Nanobody variants against an RlmF-related methyltransferase

The target was an RlmF-related methyltransferase from Vibrio: GGQKSELWCPGGEAAFIMKMARESQLFATQVLWFTTLISKKDNIDMVRSELGKLRAKQVEVVEMSQGQKVSRFLAWSFMDDEQRQEWIAL

The starting nanobody, numbered sequentially along its chain, was: EVQLVESGGGLVQPGGSLTLSCAASGFTGIIAFMAWYRQAPGKKRELVAYILLSGRTEYMKSVKGRFTISRDNAKNSVYLQMNSLRAEDTAVYYCAAQPVGDFGFYWGQGTLVTVSS

Backbone model:
Amino acid sequence: GGQKSELWCPGGEAAFIMKMARESQLFATQVLWFTTLISKKDNIDMVRSELGKLRAKQVEVVEMSQGQKVSRFLAWSFMDDEQRQEWIAL
Amino acid sequence: EVQLVESGGGLVQPGGSLTLSCAASGFTGIIAFMAWYRQAPGKKRELVAYILLSGRTEYMKSVKGRFTISRDNAKNSVYLQMNSLRAEDTAVYYCAAQPVGDFGFYWGQGTLVTVSS
């Protein structure tokens, strides 16, 4: 049914990261990398999809653990490797 | 109070080596992006190299193969190993740090590197 194609948004964390992602686009040519933490694994695909819609060129996720809690370091850039090299060369 | 303190600058002959260090303190969260910038007299400050928490690095073309950036996350420190130094590498080198969730940087006061015969 229609539920298969819809993104699930669990609230606070996802909404916060989505808002940060949209705000980051305003600085796409000024900031090489934007970063945040994601504690809920299920939010990763939804955030990656939103970053794709915003035309982020690269997204990285690294898992981190503190005790039994797992979280993830999310980094995104609106530049690819070549564009960052051109930015650095300026 | 957030502080970045650079060290390791000095006078070195062409072809020589130096290691720059930067210790970050006073941050309440994780530092996502650490970098070295430099500024020569009369020139714009330029990004030399950066390293993300993930280990990703990038270098300006003129230093690639000669300089290596690394970080020690336990010490909140970033390093720049500079080999095969040239006169054009002479500059004040600045450490920069971007905490997770921030769009901007904190900056150190700089350390002078002079490459001269």

All structures and effects on binding described here were computed, not measured.

In the first round, the mutation D102E ranked about level with the starting design, which remained our reference. Neither acid at this CDR3 position kept a steady contact with the target, so the extra length probably had little to act on.

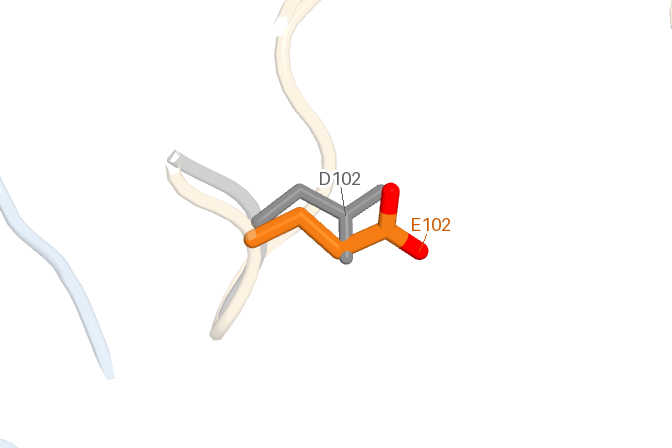
D102E is shown with the old side chain gray and the new one orange; target residues, blue in other close-ups, are too distant to appear. Throughout, dashed lines are the polar contacts of just the one model drawn; the description keeps to bonds found in a majority of the models.

Next door, G101P ranked far lower. The glycine had made a backbone-to-backbone hydrogen bond with target strand residue T35, and with proline the nanobody could not be placed reliably. Proline lacks an amide hydrogen and restricts the backbone, and either could have spoiled that pairing.

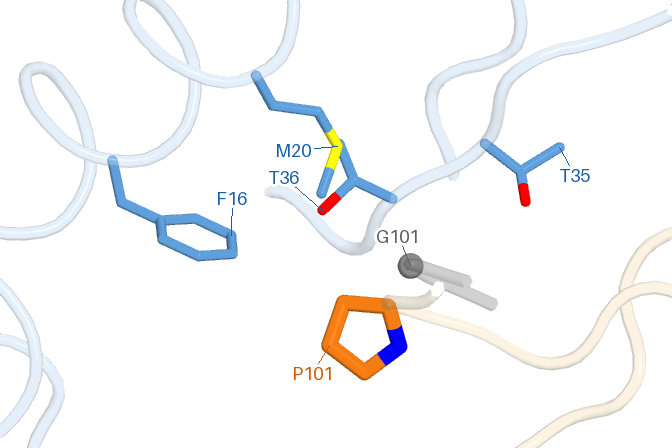
G101P is shown with target F16, M20, T35 and T36.

Round three, E58R in CDR2, also ranked far below the reference. The glutamate had formed a salt bridge with target R84, despite lying near the acidic D81. The arginine variant gave no dependable model of the complex, though repulsion from R84 is a reasonable guess.

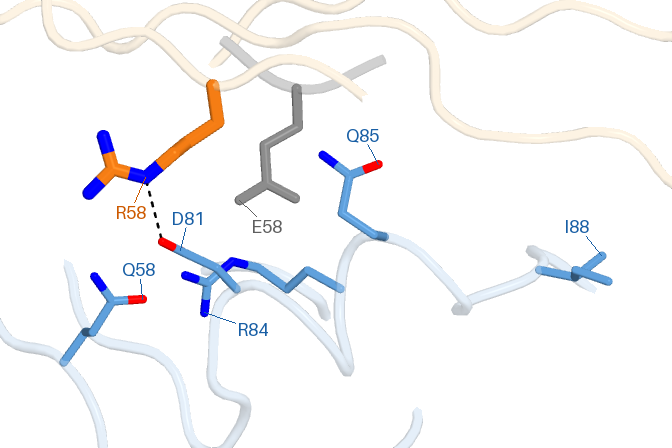
E58R appears with target D81, R84, Q85 and I88.

In CDR1, A32R ranked much lower. The small alanine had rested against target T35 and F73. The new binding mode was uncertain, but a long, charged side chain probably had no room against those strands.

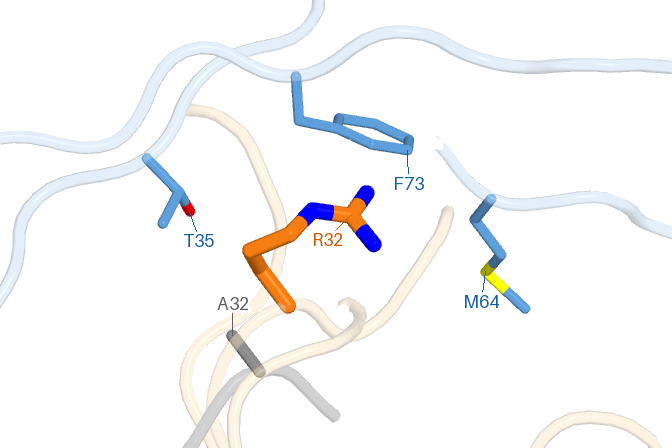
A32R is drawn beside target T35, M64 and F73.

With R56E, the design again ranked far lower. This CDR2 arginine had lain against target W33 and formed salt bridges with E60 and D81. No trustworthy pose emerged for the glutamate, which would presumably have faced acidic neighbors with a negative charge of its own.

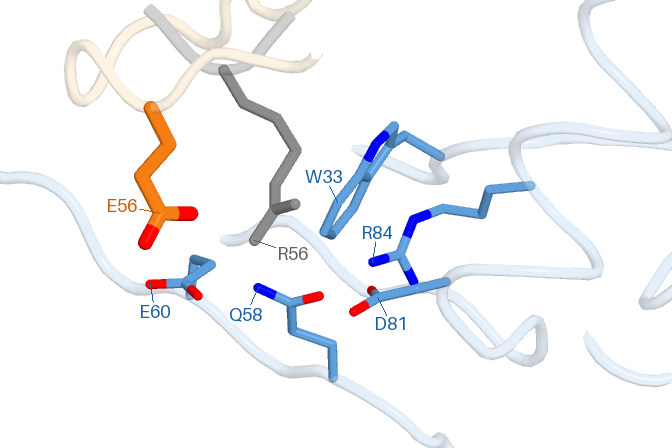
R56E appears with target W33, E60, D81 and R84.

Round six tried E58T, which ranked far lower too. Threonine gave up the salt bridge to target R84 and only grazed Q85. Binder L47 also left target W87 and I88, where binder Y37 and K44 now made contact. So even a neutral replacement was costly, suggesting that glutamate's charge or reach mattered.

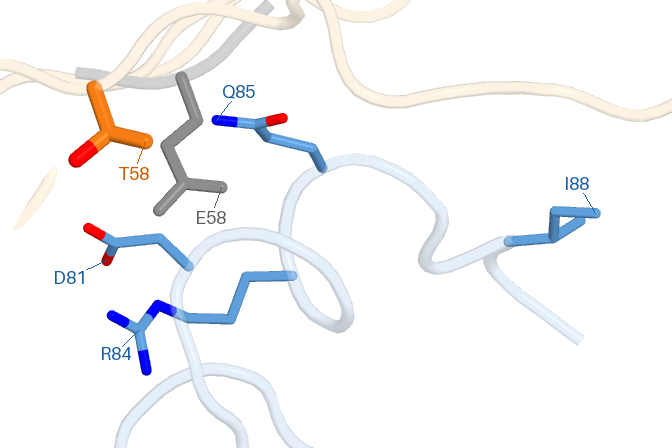
E58T is shown with target D81, R84, Q85 and I88.

S54D, also in CDR2, ranked far below the reference. Serine had touched target V62 and F73, while aspartate kept only V62. The salt bridges from binder R56 to target D81 and from binder E58 to target R84 disappeared as well. A charge beside this hydrophobic patch may have unsettled the loop.

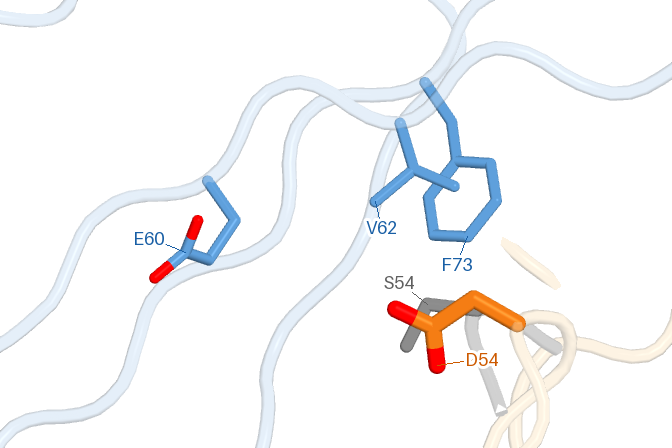
S54D is drawn with target E60, V62 and F73.

Then came L53F, with a much lower ranking. Like leucine, phenylalanine sat against target M64 and F73. Over in CDR3, V100 gained target T35 and L37, while binder F103 lost target E23. These contacts do not explain so large a drop, although the rigid ring may have fitted less well.

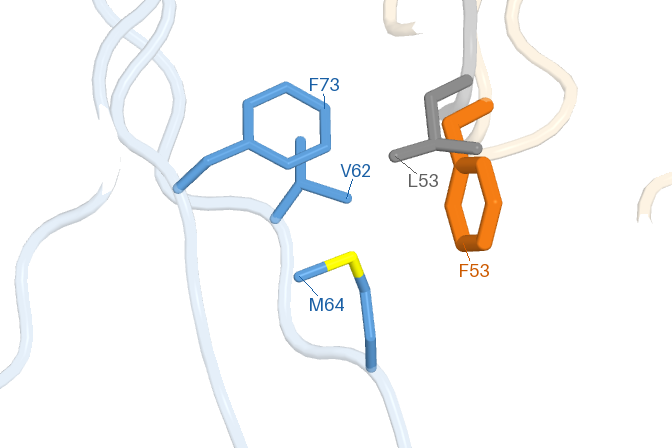
L53F appears beside target V62, M64 and F73.

In round nine, G101N ranked higher and became the reference. Asparagine preserved the backbone hydrogen bond with target T35, added a hydrogen bond to T36 and reached helix residue F16. Those additions plausibly outweighed the contacts lost between binder L47 and target W87 and I88, and between binder Y50 and target L32.

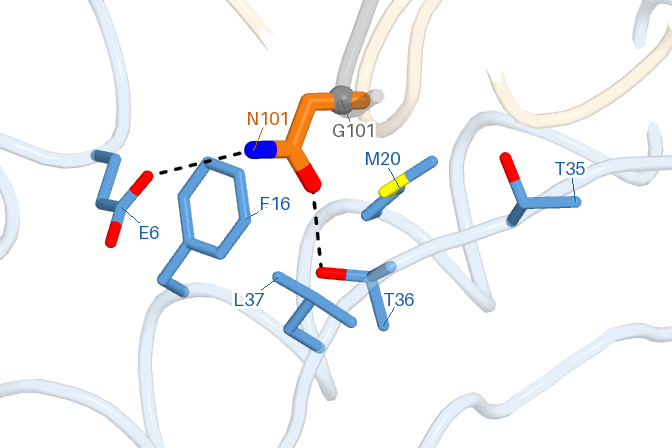
G101N is shown with target F16, M20, T35 and T36.

On that background, A32G ranked higher and was carried forward too. Without alanine's methyl group, the position only brushed target T35 and F73, while binder L47 regained target I88 and binder V100 met target T36. Less bulk may have let the surrounding surfaces settle together, which fits the earlier result with arginine.

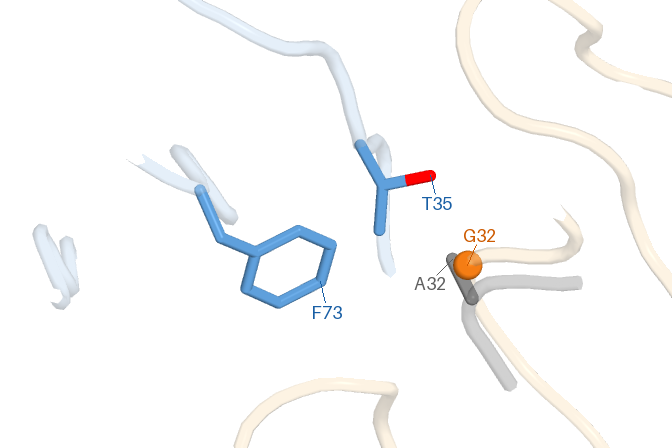
A32G is drawn beside target T35 and F73.

L52N ranked far lower than this new reference. The CDR2 leucine had nestled against the rings of target W33 and F73, and its replacement left the complex without a reliable pose. A polar amide was probably a poor match for that aromatic surface.

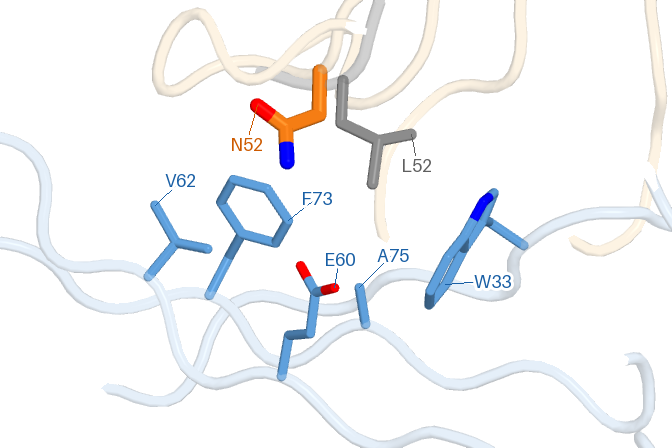
L52N appears with target W33, V62, F73 and A75.

At the same position, L52Y likewise ranked far lower. Again, no dependable structure showed what became of the contacts with target W33 and F73. Tyrosine offers plenty of nonpolar surface, so the two results together suggest that leucine's size and shape counted alongside its hydrophobicity.

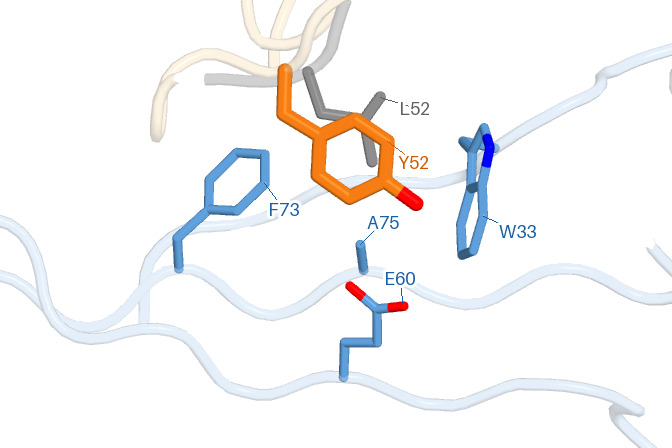
L52Y is shown with target W33, E60, F73 and A75.

Round thirteen brought F33L in CDR1, which ranked higher and joined A32G/G101N in the reference. Phenylalanine had contacted target L32 and W33, whereas leucine kept just W33. The contacts alone do not account for the gain; perhaps the smaller side chain fitted more easily against the tryptophan.

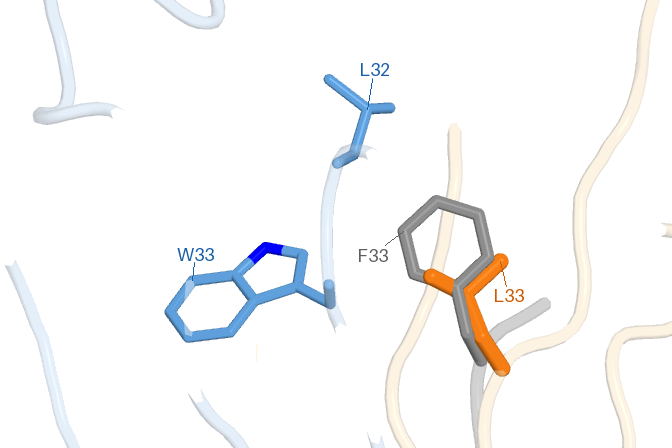
Binder F33L is drawn beside target L32 and W33.

The reversion N101G ranked about the same, so the reference kept asparagine. Glycine lost the contacts with target F16 and T36 but retained the backbone bond to T35. Asparagine's earlier advantage thus seemed to depend on the surrounding sequence. Across glycine, asparagine and proline, backbone pairing looked like the more consistent requirement.

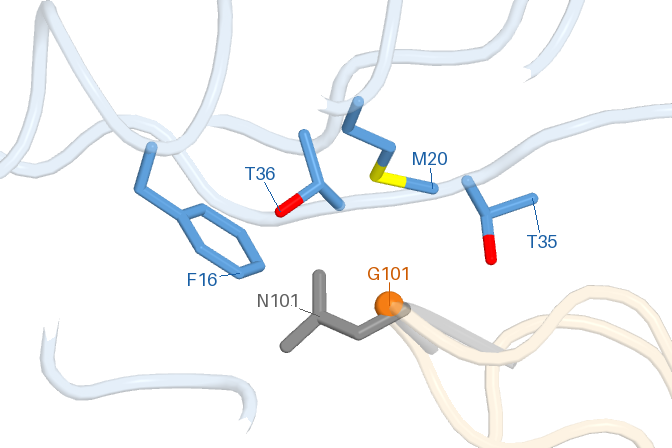
N101G appears with target F16, M20, T35 and T36.

Back in CDR1, G32D ranked far lower. Where glycine had hardly met the target, aspartate pressed against T35 and hydrogen-bonded to it. However, binder L33, L52 and E58 lost their respective contacts with target W33, F73 and I88. The new bond apparently could not pay for putting bulk and charge in a tight space.

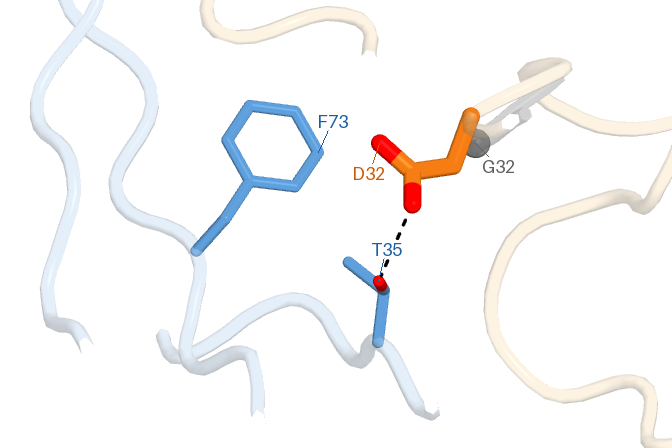
G32D is shown beside target T35 and F73.

In round sixteen, S54W ranked lower. Tryptophan kept serine's contacts with target V62 and F73, extended to M64 and A75, and hydrogen-bonded to E60. Among other shifts, binder L52 came off target F73 and binder R56 lost its packing against target E60. The large ring may have won its contacts at its neighbors' expense.

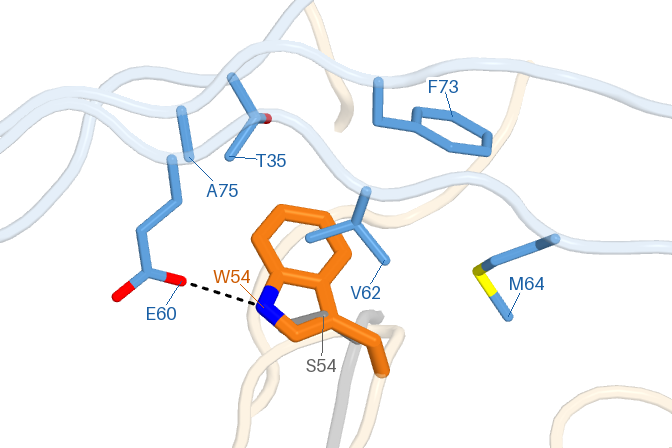
S54W is drawn with target E60, V62, M64, F73 and A75.

F103V in CDR3 left the ranking essentially unchanged, and the reference stood. Phenylalanine had spanned target helix residues M20, E23, S24 and F27, along with F34, while valine touched only V31 and F34. Binder E58 also traded target Q85 and I88 for a salt bridge with R84. That may have compensated, but the contacts give no clear reason why leaving the helix cost so little.

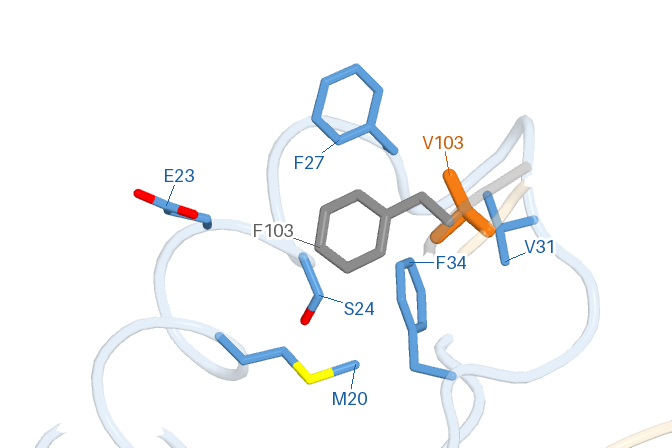
F103V appears with target M20, E23, S24, F27, V31 and F34.

The best design overall was A32G/F33L/G101N, which ranked far higher than the start and had a confidently predicted interface: EVQLVESGGGLVQPGGSLTLSCAASGFTGIIGLMAWYRQAPGKKRELVAYILLSGRTEYMKSVKGRFTISRDNAKNSVYLQMNSLRAEDTAVYYCAAQPVNDFGFYWGQGTLVTVSS

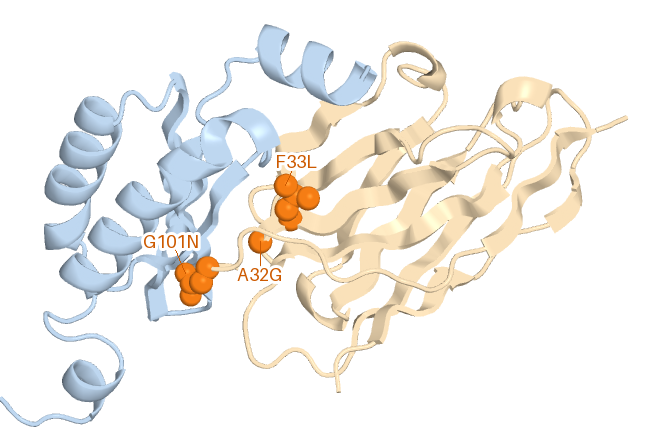
The final complex is shown with the target pale blue, the binder pale orange and the side chains that differ from the start as orange spheres.

So what does this target want from a binder? The predictions favored a close fit of modest side chains against its strands: binder L33 and L52 on target W33, and binder L52, L53 and S54 around target F73. They preferred glycine at binder position 32 and a backbone at 101 able to pair with target T35, with asparagine helping in one setting. Binder Y50 and Q98 hydrogen-bonded to target W33, but were never varied.

Among the charged residues, the predictions favored binder R56 facing target E60 and D81, and binder E58 near the helix bearing target R84 and Q85. Binder positions 102 and 103 each tolerated the replacement tried. The things to avoid in the binder, for predicted binding, were proline at 101, charge at 32 or 54, asparagine at 52, reversed charge at 56, loss of the acid at 58, and aromatic bulk at 52 through 54, even when it added contacts.